# Mutating a nanobody against a SiaC family protein

The target is a SiaC family regulatory phosphoprotein domain-containing protein from Cytophagales.

Target sequence: MTQSFVSYPGPAYPQVAIDLNASNFTLQGDSFMLLADEFYGQLTQKLRTLLNSPQLKPPLHCHFDLDYYDTKSFKCIYNILSMLQGSGKKIEVHWKIHFQDYASLETAIDLQGDFPGLNFVFD

Starting nanobody, numbered sequentially along the chain: QVQLQESGGGLVQAGGSLRLSCAASGNISRIEIMGWYRQAPGKEREFVAGISNNGRTSYADSVKGRFTISRDNAKNTVYLQMNSLKPEDTAVYYCAVDIDIWDDDDDDTDYWGQGTQVTVSS

The two are predicted to dock like this:
């Protein structure tokens, strides 16, 4: 059973799913909300709690299955990746690539290079 | 600094239409998301519609199919076409923008207008 503990506040917000038993986190859809710092700040706190849970069985699988995101959302996600790397836990990052979009591929490669402590899997 | 000026609010009978406009001025080159929120007396402010600089749109479920957001990048203006208006749509409507800031820590990235009143009578 997938549990979400971050409400879906509206249609410009991505869907959040956290499944502690499966060691899985998913962020799916579009992200171009106003007030992104509030949403991603709350999400960051929940992820810190997940990372510190004695029930977590690494690796944590983090799926970023995003169709569209704006610059502010991307900055927030970048900071989440930094926090994940800094945890010292085994993290597998599944990043969605839009194969007909060269900028999407370039972004994925740049993220992999920026976060060598995270194990990237491109979808 | 971005300044926002809303217009187009007013009184309308249920079933009627209004078109809201919001013109942005100032440091507008970094505007990425423009949108509309609304707040009725005694209620929390709620999202209505948003549009990215690439034309991607999002609507609250309560307005989907009745409201249309659009953007004229040459005029730095966002519009909200409101059709089939209901008394429940009565609120102050606020224009909002979010700007593309990567290198500025802790600066405000969202700007809000003063609001325009929309009143829908039965």
């Amino acid at each position: 059973m997938t549990q979400s503990f971050v409400s879906y506040p509206g249609p410009a917000y991505p869907q959040v799913a956290i499944d502690l038993n499966a060691s899985n986190f998913t962020l799916q859809g579009d992200s171009f909300m106003l007030l992104a710092d509030e949403f991603y700040g709350q999400l960051t706190q929940k992820l810190r709690t997940l990372l510190n849970s004695p029930q977590l069985k690494p690796p944590l699988h983090c799926h970023f299955d995003l169709d569209y995101y704006d610059t502010k959302s991307f900055k927030c996600i970048y900071n989440i990746l930094s926090m994940l790397q800094g945890s010292g836990k085994k993290i597998e990052v599944h990043w969605k690539i839009h194969f007909q979009d060269y900028a999407s591929l370039e972004t994925a490669i740049d993220l992999q290079g920026d976060f060598p402590g995270l194990n990237f899997v491109f979808d | 600094q971005v300044q926002l000026q809303e217009s187009g609010g007013g009184l309308v009978q249920a079933g009627g239409s209004l078109r809201l406009s919001c013109a942005a001025s100032g440091n507008i080159s970094r505007i990425e998301i423009m949108g509309w929120y609304r707040q009725a007396p005694g209620k929390e402010r709620e999202f209505v519609a948003g549009i990215s600089n690439n034309g991607r749109t999002s609507y609250a479920d309560s307005v989907k199919g009745r409201f249309t957001i659009s953007r004229d990048n040459a005029k730095n203006t966002v519009y909200l076409q409101m059709n089939s208006l209901k008394p429940e749509d009565t609120a102050v409507y606020y224009c909002a923008v979010d700007i593309d800031i990567w290198d500025d820590d802790d600066d405000d990235t969202d700007y809000w207008g003063q609001g325009t009143q929309v009143t829908v009578s039965s």

All structures and outcomes here are computed predictions, and none has been confirmed by experiment.

1. Predicted engagement of the target by the D105Y/T109Y mutant wanes. In the starting nanobody's CDR3, T109 hydrogen-bonds to target K72 and rests against it, while D105 has no stable partner. The mutant cannot be placed reliably on the target, so its contacts offer no explanation. The starting design remains the current lead.

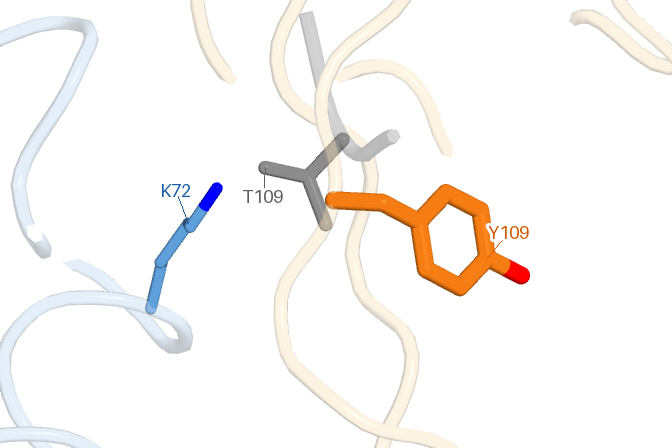
Binder mutation T109Y beside target K72, with the old side chain gray, the new one orange and the target blue. Throughout, dashed lines are the polar contacts of just the one model drawn; a bond that most other predictions lack is treated as absent in the text.

2. Summary for E32D with T109Y: a predicted setback. Binder E32, in CDR1, hydrogen-bonds to both the backbone and side chain of target T71, and the shorter aspartate may not reach. Again no reliable pose emerges. T109Y is common to both setbacks, which makes it a suspect, but it is not tested alone.

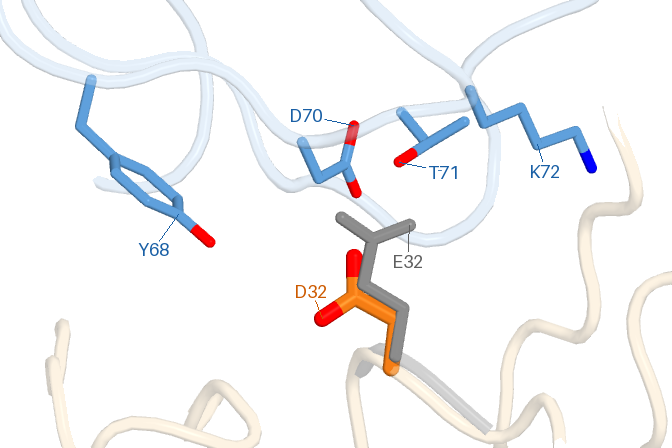
E32D with target Y68, D70, T71 and K72.

3. After R56P and W102F, the predicted affinity is lower. R56 in CDR2 forms a salt bridge with target D30 and lies against F32 and Y68, while W102 in CDR3 touches target F74, K75 and Y78. Proline removes the charge and constrains the backbone, and phenylalanine offers a smaller ring. Either could hurt, but the mutant's placement is too uncertain to say.

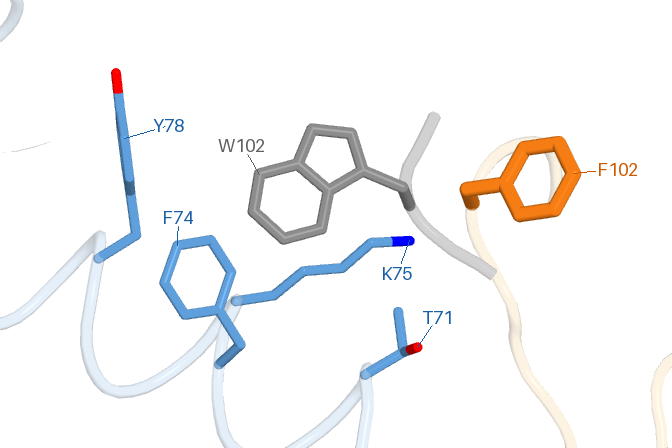
W102F with target T71, F74, K75 and Y78.

4. Modelled engagement by the D105T mutant is essentially unchanged. Neither aspartate nor threonine at this CDR3 position holds a contact with the target, so the charge seems dispensable. The mutation is not kept.

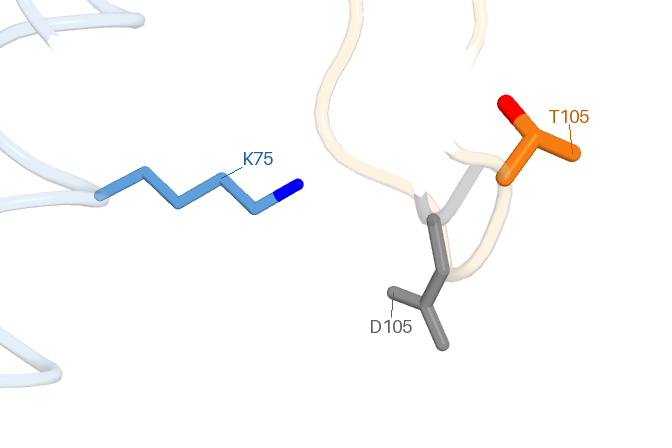
D105T with target K75.

5. T57E with D105E amounts to a neutral change in the prediction. Binder position 57, in CDR2, only grazes target F32 with either side chain, and the longer E105 just reaches target K75. Both positions appear peripheral, and the starting design is still the current lead.

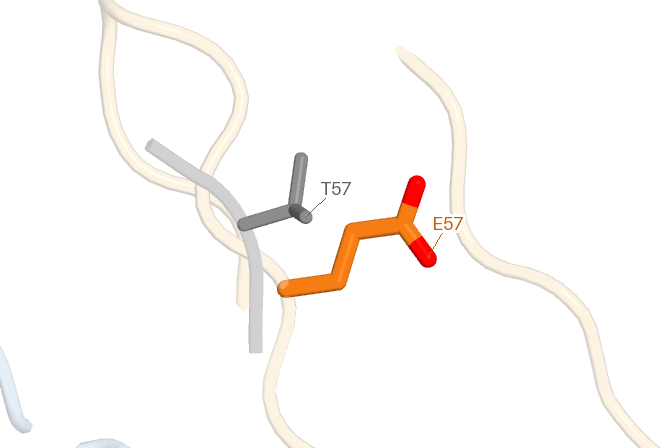
T57E, with no target residue near enough to be drawn.

6. After S58A and D110I, the predicted affinity is far higher. In CDR2, A58 gives up serine's hydrogen bond to the target A12 backbone but stays against P11 and F32. In CDR3, I110 trades a salt bridge with target K72 for contacts with Y8, L34 and L35. The pose shifts, bringing binder I33 onto target P11 and M33 and letting binder E32 bond to the target K72 backbone. Burying more nonpolar surface plausibly outweighs the lost polar bonds, though neither mutation can be credited alone. This mutant becomes the current lead.

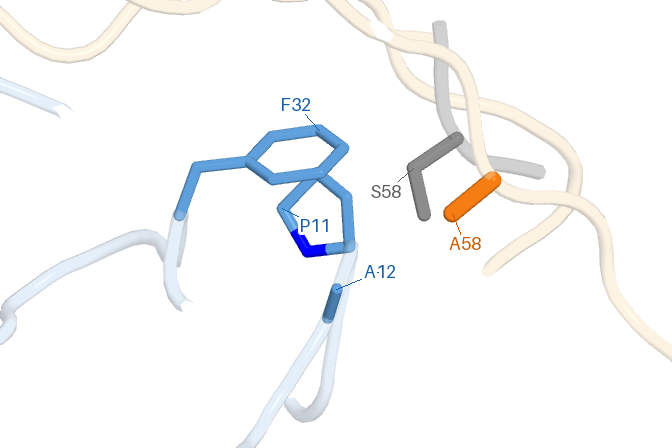
S58A with target P11, A12 and F32.

7. Computed engagement by the I51Y/I110W mutant weakens. Of the three target residues that I110 touches, W110 keeps only L34, and Y51 in CDR2 loses a marginal contact with target F32. The nanobody also shifts. A broad, rigid indole may fit this patch less well than isoleucine, although I51Y could share the blame.

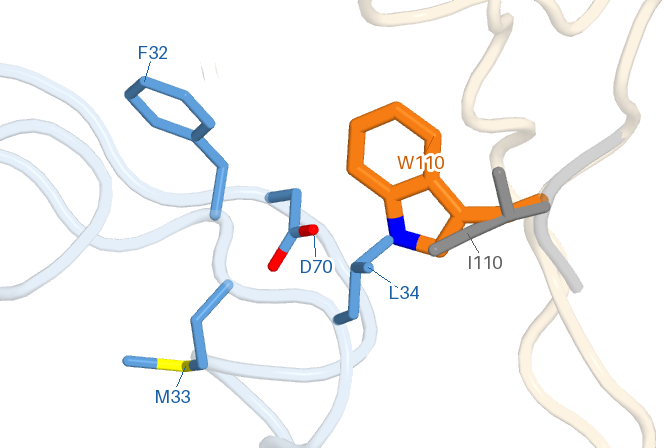
I110W with target F32, M33, L34 and D70, the old binder overlaid on the new pose.

8. Summary for S52T: a large predicted setback. Threonine at this CDR2 position still sits against target F32 and Y68, but serine's hydrogen bond to Y68 disappears. The pose moves, and binder I33 leaves target P11 and M33. In the current lead, one extra methyl group seems enough to disturb a close fit, so serine stays.

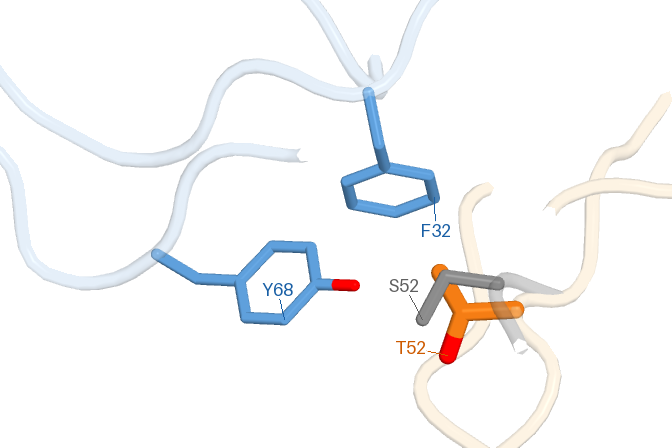
S52T with target F32 and Y68.

9. After D108T, the expected affinity is far lower. D108 in CDR3 forms a salt bridge with target K72 and also touches L35, whereas threonine makes no lasting contact. Hydrogen bonds elsewhere go too, including that from binder S52 to target Y68. This single mutation suggests that the carboxylate anchors the loop and helps steady the wider interface.

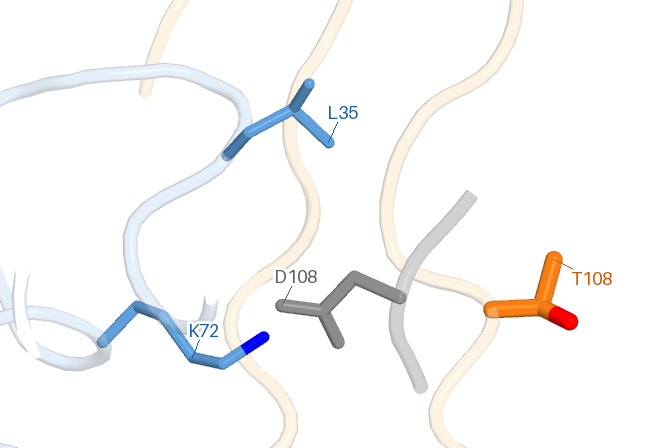
D108T with target L35 and K72.

10. Predicted engagement by the I33F/G50N/T57S/D108H mutant falls sharply. In the current lead, I33 in CDR1 nestles among target P11, F32, M33 and L34, while binder G50 and T57 only brush the surface. Larger residues at 33 and 50 could crowd that area, and H108 removes the acid that pairs with target K72. Without a dependable pose, these remain guesses.

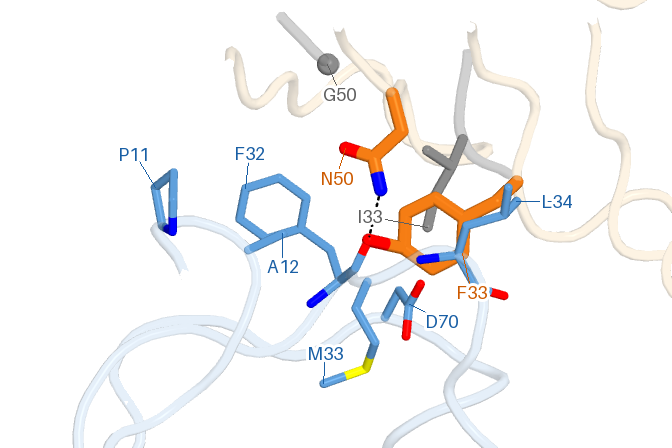
I33F and G50N with target P11, F32, M33 and L34.

11. G50M, N54W, D108Y and I110W add up to a large predicted setback. M50 gains contacts with target F32 and L34, and W110 bonds to the L34 backbone. However, W110 loses target Y8 and L35, Y108 touches target K72 without a salt bridge, and W54 in CDR2 barely reaches target Y68, where asparagine sat snugly. The pose also shifts. Losing D108 probably contributes, given the D108T result.

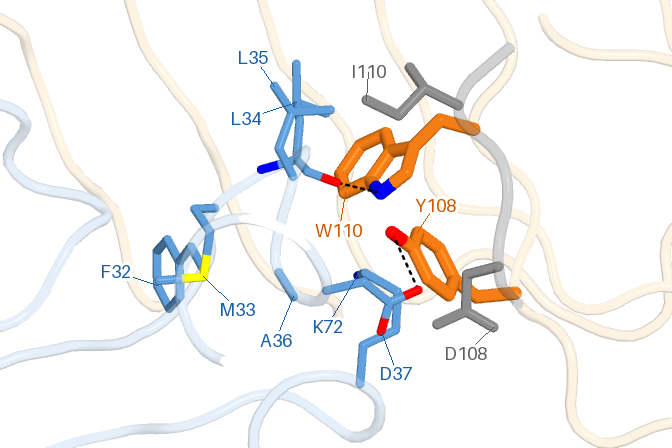
D108Y and I110W with target L34, L35 and K72, the old binder overlaid on the new pose.

12. After S29L, G35R, S52T and I99V, the predicted affinity is higher. Where glycine offered no contact, R35 in CDR1 hydrogen-bonds to the backbone of target F32 and M33 and lies along L34. Arginine suits this role, with a long stem that ends in several hydrogen-bond donors. Binder L29 and V99 have no stable partners, and T52 again lacks the bond to target Y68. The pose shifts, moving binder I33 onto target Y68 and D70.

Since S52T alone is harmful, its companions appear to compensate for it or accommodate it. R35 is the likeliest contributor, though it is not isolated. All four mutations pass into the current lead.

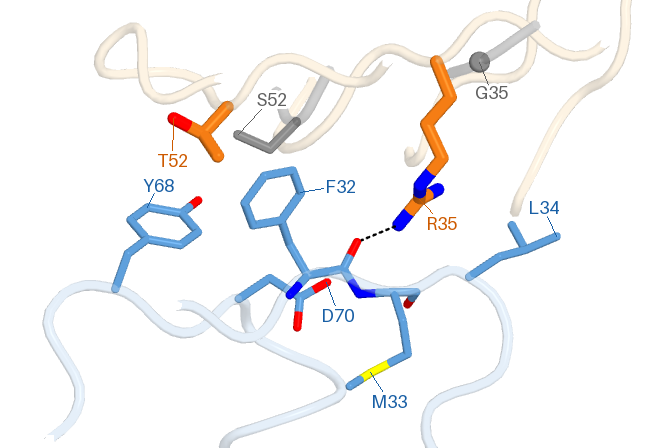
S52T and G35R with target F32, M33, L34, Y68 and D70.

13. Modelled engagement by the R30H mutant holds about steady. R30 in CDR1 hydrogen-bonds to target T71, and histidine loses that contact. The bond apparently adds little, perhaps because water competes for it. The current lead keeps R30.

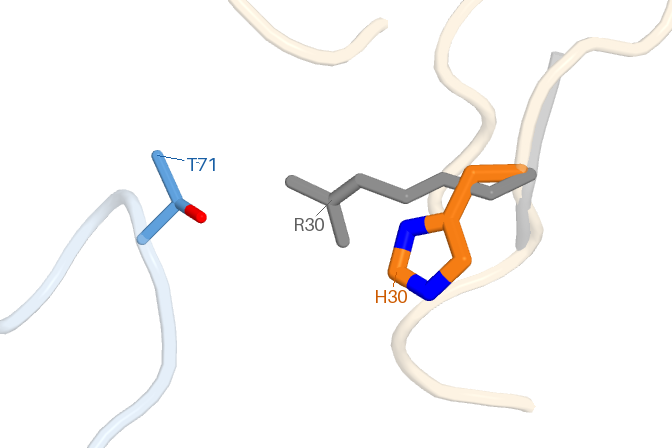
R30H with target T71.

14. Summary for D100F: a predicted improvement. In the current lead, D100 in CDR3 has no consistent target contact, whereas phenylalanine settles against T71 on a target helix. The ring probably covers the nonpolar part of that threonine, and removing a charge from an acidic loop may also help. F100 joins the current lead.

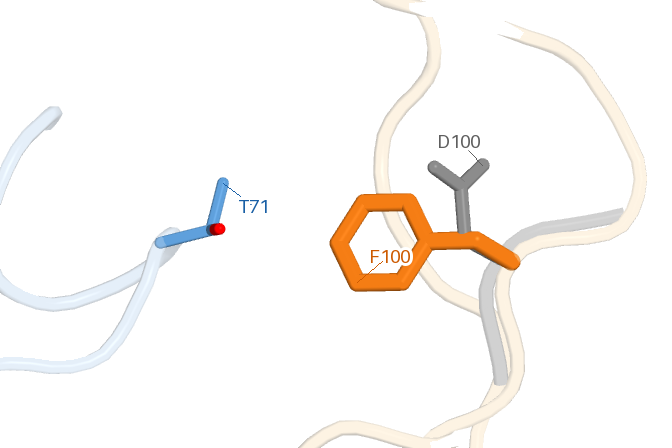
D100F with target T71.

15. After N53R and D107R, the computed affinity is far lower. N53 in CDR2 hydrogen-bonds to target Y68, and D107 in CDR3 forms a salt bridge with target K75. Neither arginine finds a stable partner, and binder E32 also loses its bond to the target T71 backbone. Reversing a charge beside a lysine is probably costly, but the two effects cannot be separated.

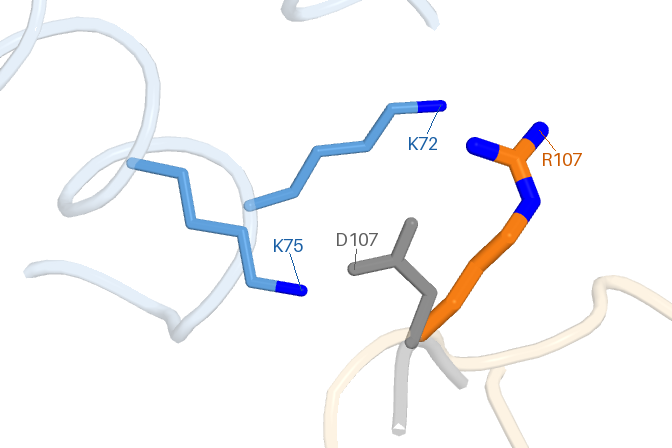
D107R with target K72 and K75.

16. Predicted engagement by the T52M mutant drops steeply. Methionine still touches target F32 and Y68, but other contacts suffer: binder R35 loses its bond to the target M33 backbone, binder I33 leaves target Y68, and binder A58 leaves target P11. The longer side chain may wedge the surfaces apart, and it is not kept.

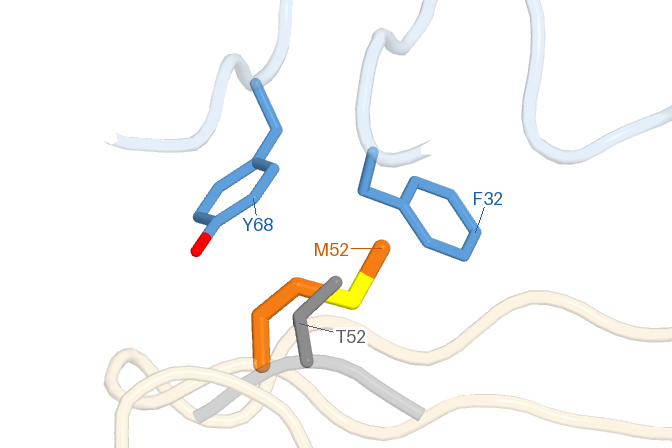
T52M with target F32 and Y68.

The best design overall is mutant 14, which carries S29L, G35R, S52T, S58A, I99V, D100F and D110I. It is predicted to bind far better than the starting nanobody, and its interface is modelled with confidence.

Final sequence: QVQLQESGGGLVQAGGSLRLSCAASGNILRIEIMRWYRQAPGKEREFVAGITNNGRTAYADSVKGRFTISRDNAKNTVYLQMNSLKPEDTAVYYCAVDVFIWDDDDDDTIYWGQGTQVTVSS

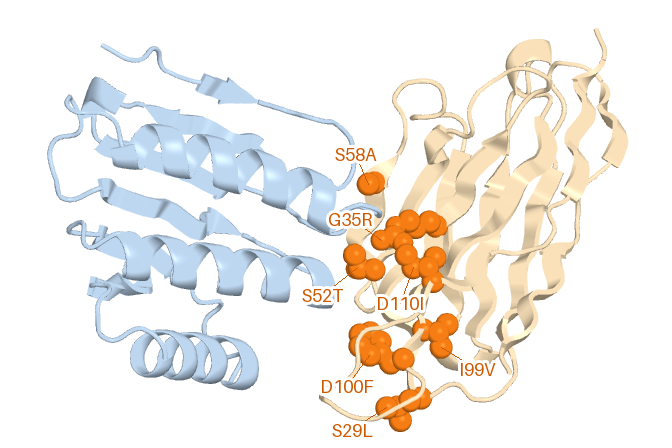
The whole final complex, with the target pale blue, the binder pale orange and the side chains that differ from the start as orange spheres.

The predictions favor a binder that covers the target's loop residues P11, F32 and L34 with modestly sized nonpolar side chains, here I33, A58 and I110, backed by the framework aromatics Y37, F47 and W112. They also favor a ring at binder position 100 against target T71, the only gain traced to a single mutation.

Polar contacts complete the favored interface. Binder R35 reaches the backbone of target F32 and M33, binder E32 bonds to target T71, and binder N53 bonds to target Y68. Opposite charges meet where binder R56 faces target D30, and where binder D107 and D108 face target K75 and K72. Binder positions 30, 57 and 105 tolerate the changes tried.

The predictions argue against removing the acid at binder position 108 or placing a long side chain at 52, where even threonine is accepted only alongside other mutations. Less certainly, because these changes come only in combinations, they also disfavor tyrosine at 109, tryptophan at 110 and arginines at 53 and 107.